# Editing a minibinder against a LytTR family transcriptional regulator

The target is a LytTR family transcriptional regulator from Eubacteriales, or possibly one domain of it.

Target sequence: MLIRTEIDGKYKEIELHVCNSEETGEVRDIVHELHELYDRRIAGVDARGNRCMLNPGEVVSAYAEGQKVMILGTDGTYTVQKKLYELEEELGERNFVRISKSEIVNVGKIKNLDMSVTGTIKICMKNGYETFVSRRNVSKIKERLLSERSVKNS

Starting binder sequence: SRREEILRIYEEIVREYPLSKEAFKEIIKILSFIIWFFDDDRAERILEELYEKYKDDPELREIYEKLVEQGNMSFTVEEIQRYDRELQ

In silico complex, binder last:
């Protein structure tokens, strides 16, 4: 494995780039470990009441439920002691889209969109979670799916 | 534009040629994508013409109704990205 450093005034923060000809299991493992070590962690409480820290990569959806803010993670559901807009800021816009006043989804975990000409869109997540978005709000998802990510993945 | 050119081709195909079951499904899928992501009136008209032409075939009518009217049309993330590139 080649490790290199590029120091240039154009960089405002440290960037880590994992480069390979294919997305192998080793590439996925390295990226996973980098997220675990260096991603900002989100404080939450699991279903058993234990305090825990989540990385954004574990988040499938964040949503308001009654007076609580919840995270559906890859491994379960968590309560978060933040307002939904505060969590939105912490998650950032790179992989997360606010799809309603009460829900944010991780667009990197979308499996497919189920669409009809009647205007209802179902978002199907890779873990089987499903939610719904109005036609008006789908443009944000489209832009995240169609723009620079399609160029990078070609 | 590239989208307009593609729509002219599909309009001709729908009007002039018999369609296999696979071509029928693919045309519905591409037209539905264009309708949804580009809000395109011509694509809507072509999709209506497709229905009118094939509604008397029970198998193709059922396929159309499931995909278009019942919301059983699905697009993976990879398909959305590919179609967008092709229509650009």

Every structure and outcome described here was computed, and none was measured.

## M73Q

M73Q, in a loop of the binder, was predicted to be harmless, scoring about level with the starting design. M73 formed a backbone-to-backbone hydrogen bond with target M115, and Q73 did the same. Such a bond uses no side-chain atoms, which probably explains the tolerance. The starting design remained the current lead.

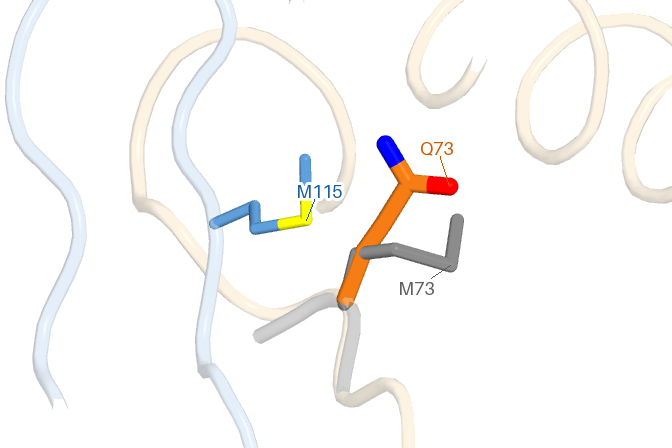
M73Q beside target M115, with the old side chain in gray, the new one in orange and target residues in blue. In every panel, a dashed line is a polar contact in that particular model; only those that persist from model to model count as bonds in the text.

## S74W

The candidate carrying S74W scored below the current lead and was dropped. In the same binder loop, S74 had hydrogen-bonded to target N112 and D114. Tryptophan instead lay against target N112, L113, D114, K122 and C124, and new hydrogen bonds appeared from binder S32, W36 and M73. The broader contact apparently did not repay the loss of a small hydroxyl side chain suited to its polar neighbors.

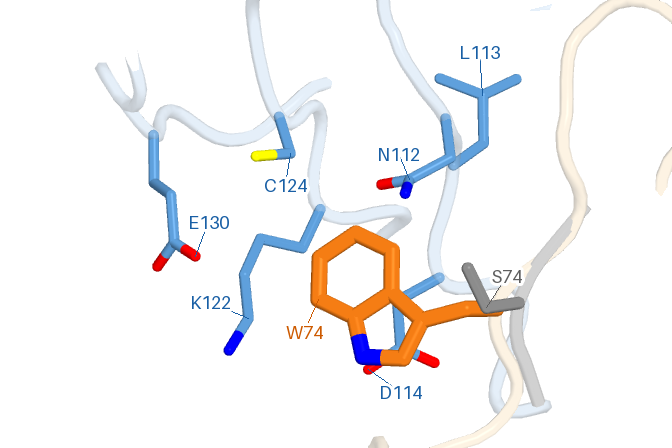
S74W with target N112, L113, D114, K122, C124 and E130.

## F37L+V77F

F37L+V77F was predicted to be very harmful and was not kept. F37, in binder helix 2, had rested against target M115 and K142. V77, in helix 5, had touched target I110 and L145 and shared a backbone hydrogen bond with K111. The candidate could not be placed reliably on the target, so its new contacts were unknown, and this result could not apportion blame between the edits.

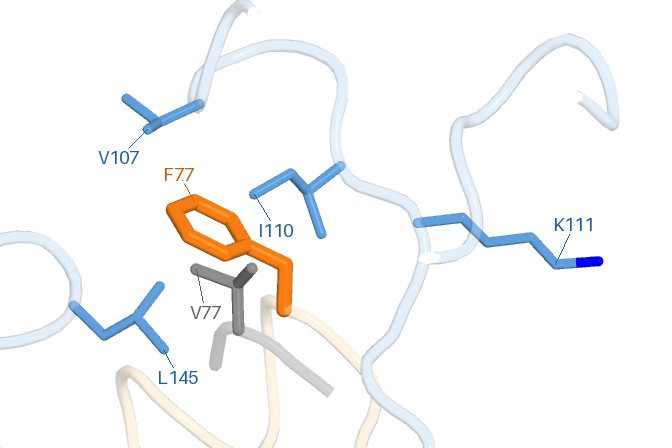
V77F with target V107, I110, K111 and L145.

## W36F

With W36F, the candidate scored above the current lead and replaced it. W36, in binder helix 2, had contacted target M115, S116, G119, I121 and R135. The smaller F36 kept M115 and I121 and engaged target K142 through both packing and a backbone hydrogen bond.

The binder also shifted. Its F37 left target M115, its F37 and F38 reached L146, and its S74 bonded to the backbone of L113. A compact nonpolar ring may have let the helix settle more favorably against these largely hydrophobic residues.

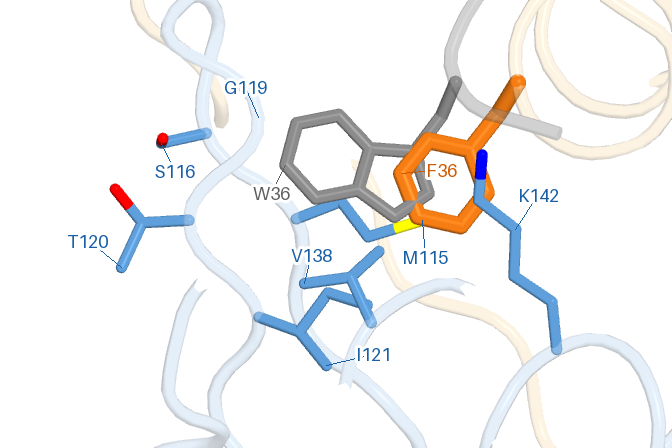
W36F with target M115, S116, G119, T120, I121, V138 and K142.

## V77P+D84Y

Together, the helix 5 edits V77P+D84Y were predicted to be helpful, and this candidate became the current lead. V77 had touched target I110 and made a backbone hydrogen bond with K111. Proline, which has no amide hydrogen to donate, gave up that bond but nestled against both I110 and L113. Y84 met target L146 as D84 had, now with an aromatic ring in place of a charge, a plausibly better partner for leucine.

Elsewhere, binder F36 reached target G119, F37 regained M115, and Q81 bonded to the backbone of L145. Binder F38 and T76 lost contacts, and S74 lost its bond to target L113. Neither edit was tried alone, so the credit belonged to the pair.

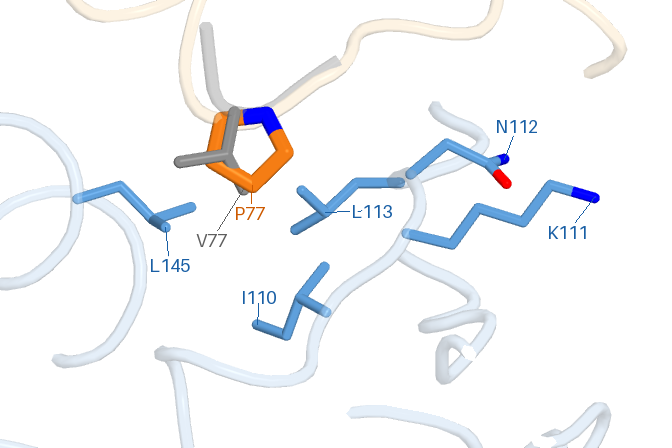
V77P with target I110, K111, N112, L113 and L145.

## L67Y

L67Y left the score essentially unchanged, and the current lead stayed. Neither leucine nor tyrosine at this position in binder helix 4 touched the target consistently. Binder Q81 lost its contact with target V151, at no evident cost.

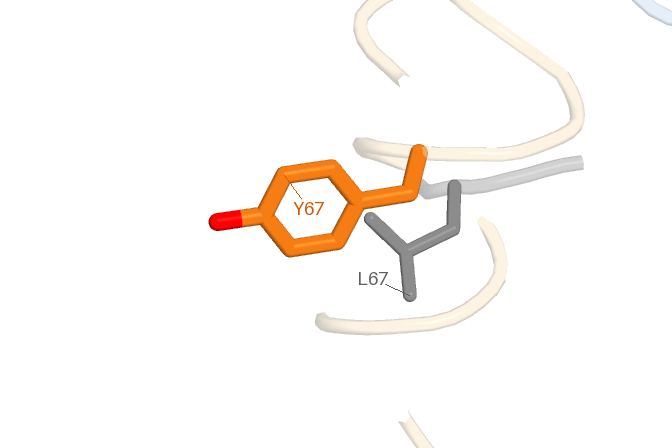
L67Y, with no target residue near enough to be drawn.

## M73K+S74M

The loop edits M73K+S74M scored far below the current lead and were discarded. Binder position 73 lost its backbone pairing with target M115, making a backbone hydrogen bond to D114 instead. M74 leaned on target N112, D114 and C124, without serine's hydrogen bonds. Disruption of the loop's polar contacts was a likely cause, consistent with S74W, although the lysine's share could not be separated.

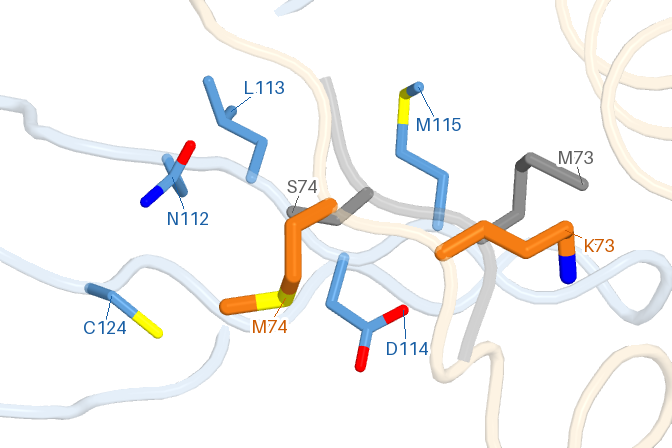
M73K+S74M with target N112, L113, D114, M115 and C124.

## Y84M

Y84M, in binder helix 5, was predicted to do great harm, so tyrosine was retained. Methionine still touched target L146, but binder I80 lost contact with target L145. A flexible chain may have supported this end of the helix less well than a broad, rigid ring, though the small change in contacts did not explain so large a decline.

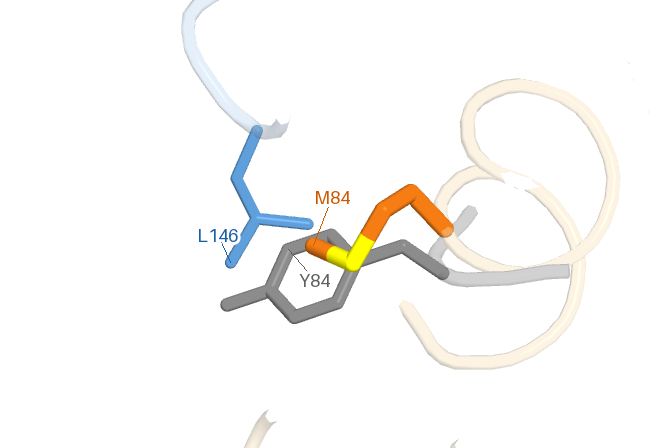
Y84M beside target L146.

## F37L

On its own, F37L scored below the current lead and was set aside. Binder F37 had spanned target M115, K142 and L146, whereas leucine reached only L146. Binder F36 also lost target G119, and I80 lost L145. New contacts from binder F33 to target M115 and L47 to V117, along with a salt bridge from D39 to K142, did not compensate. Leucine seemed too small to fill the space between the target's strand and helix.

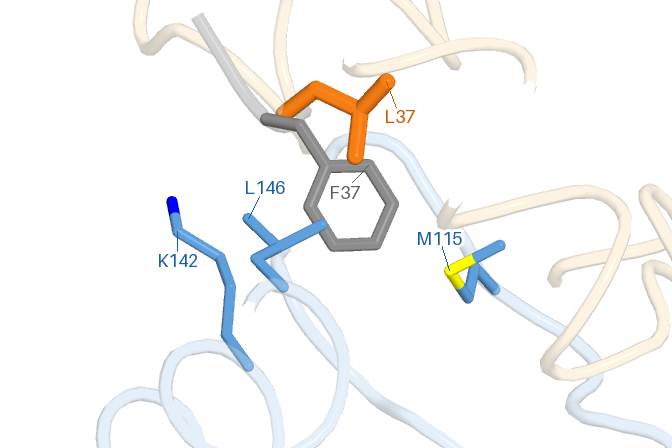
F37L with target M115, K142 and L146.

## F36Y+R85P

A large drop in score followed F36Y+R85P, and neither edit was carried forward. Binder Y36 kept target M115, G119 and the backbone bond to K142. It gained packing and a hydrogen bond at S116 but lost its packing against I121 and K142. Position 85 had no lasting target contact as either arginine or proline, yet nearby binder I80 moved from target L145 to L146, and Q81 lost V151.

The added hydroxyl may have drawn the ring away from its nonpolar seat, or proline may have distorted helix 5. The candidate could not distinguish these possibilities.

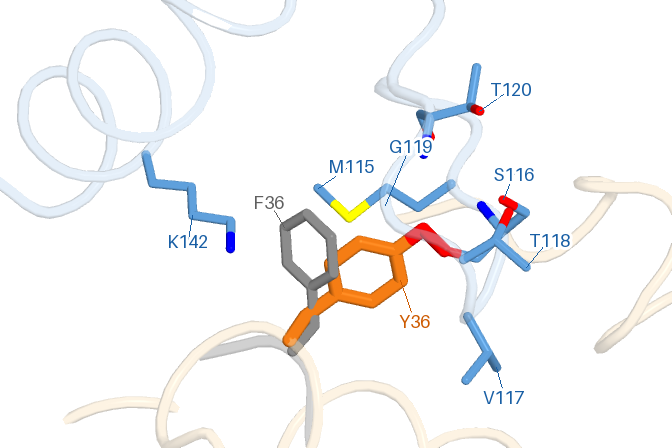
F36Y with target M115, S116, V117, T118, G119, T120 and K142.

## F37M

F37M was predicted to be harmful, leaving the current lead in place. Methionine preserved the binder's contacts here with target K142 and L146 but missed M115. Like leucine, it was hydrophobic but lacked a flat ring, which suggested that shape mattered at this position as well as nonpolarity.

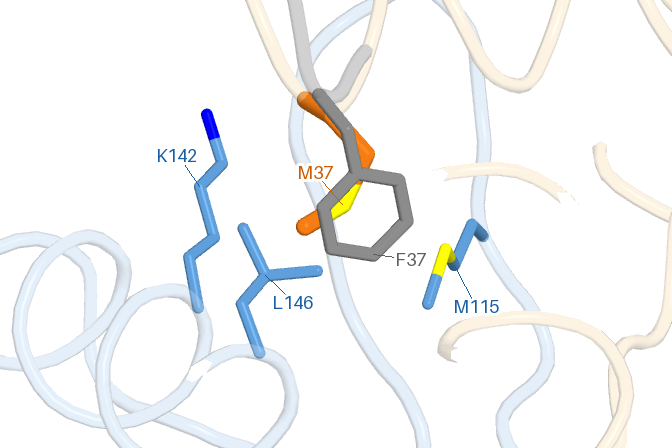
F37M with target M115, K142 and L146.

## L31A

The L31A candidate scored about the same as the current lead and was not adopted. Although position 31 lay in binder helix 2, neither leucine nor alanine made a persistent target contact, so trimming the side chain probably took little from the interface.

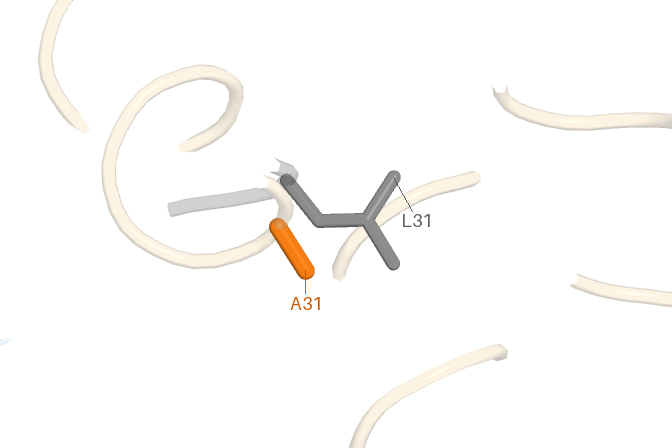
L31A, with no target residue close enough to be shown.

## M73Q

Applied to the current lead, which now carried W36F+V77P+D84Y, M73Q was again predicted to be harmless and was again left out. Glutamine preserved the binder loop's backbone hydrogen bond with target M115, supporting the view that the main chain did the work here.

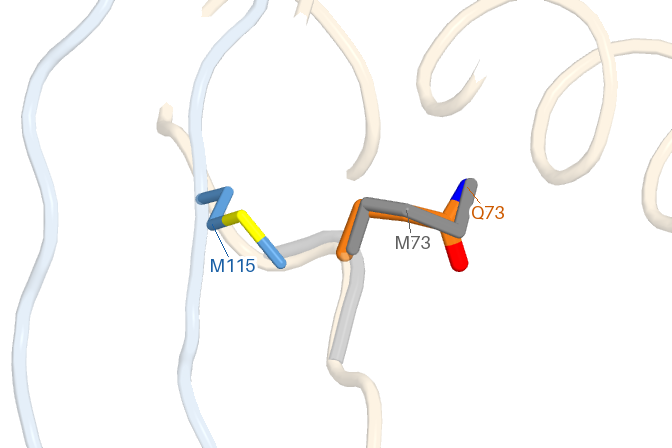
M73Q next to target M115.

## Y84I

Y84I scored far below the current lead, which therefore kept its tyrosine. Isoleucine still met target L146, while binder Q81 lost target V151. That contact had also vanished harmlessly with L67Y, so it was a poor explanation. Taken with Y84M, the result suggested that an aliphatic side chain could not stand in for tyrosine, even when touching the same target residue.

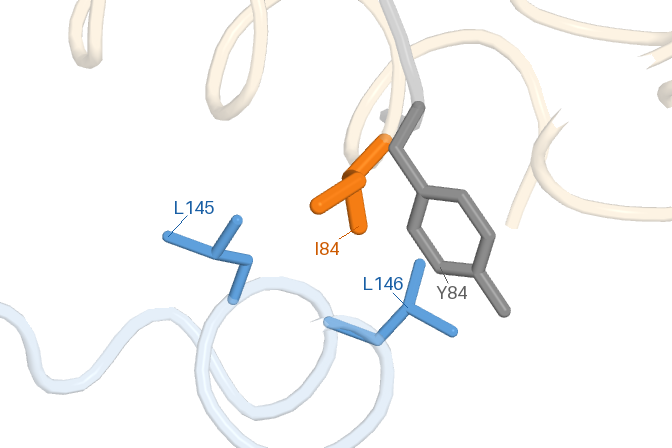
Y84I with target L145 and L146.

## S32I

S32I was predicted to be helpful, and the candidate became the current lead. S32, in binder helix 2, had made no sustained target contact, and isoleucine only grazed target M115 and V117. It may have extended the nonpolar patch or steadied the helix, but such faint contacts left the reason uncertain.

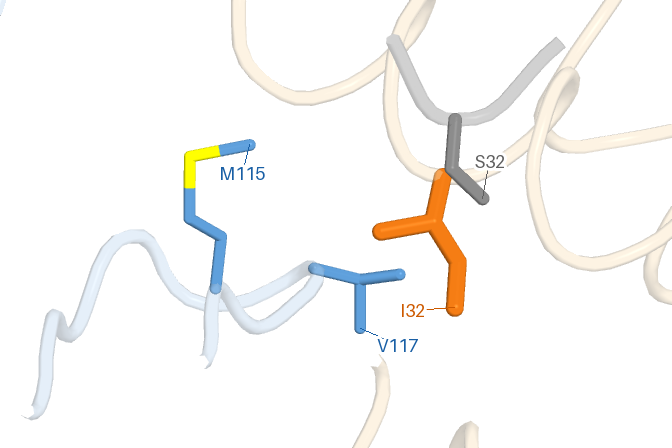
S32I with target M115 and V117.

## The final design: S32I+W36F+V77P+D84Y

This last candidate was the best overall. It scored far above the starting design, and its interface was predicted with confidence.

Final binder sequence: SRREEILRIYEEIVREYPLSKEAFKEIIKILIFIIFFFDDDRAERILEELYEKYKDDPELREIYEKLVEQGNMSFTPEEIQRYYRELQ

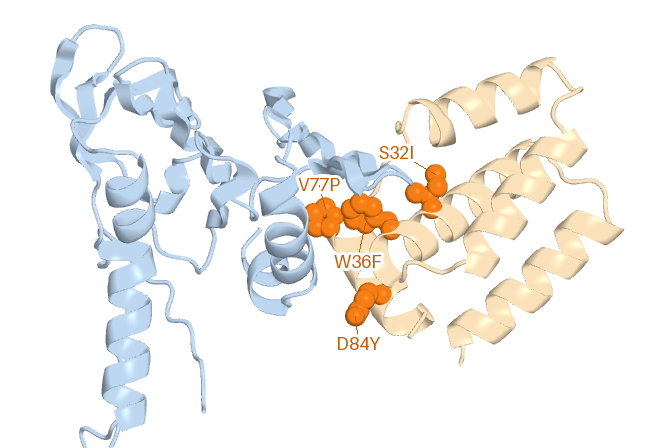
The final complex, with the target in pale blue, the binder in pale orange and side chains that differ from the start as orange spheres.

## What the target wants from a binder

The predictions favored nonpolar side chains on binder helix 2: F36 against target M115, G119, I121 and K142, and F37 across M115, K142 and L146. Phenylalanine outscored tryptophan at 36, and both leucine and methionine at 37. Binder I35, never varied, covered target V117, and isoleucine was preferred to serine at 32.

In the binder loop, they favored backbone pairing of positions 73 and 75 with target M115 and L113, with F75 also resting on M115. Position 73 accepted methionine or glutamine, while 74 did best as a small serine bonding to target N112 and D114.

On helix 5, they favored P77 against target I110 and L113, together with an aromatic Y84 against L146. Binder I80 and Q81, also never varied, engaged target L145 by packing and a hydrogen bond, respectively.

The predictions argued against bulky hydrophobic residues at binder position 74, aliphatic replacements at 37 or 84, and the combinations F37L+V77F, M73K+S74M and F36Y+R85P. The edits at 31 and 67, which had no steady target contact, offered no predicted gain.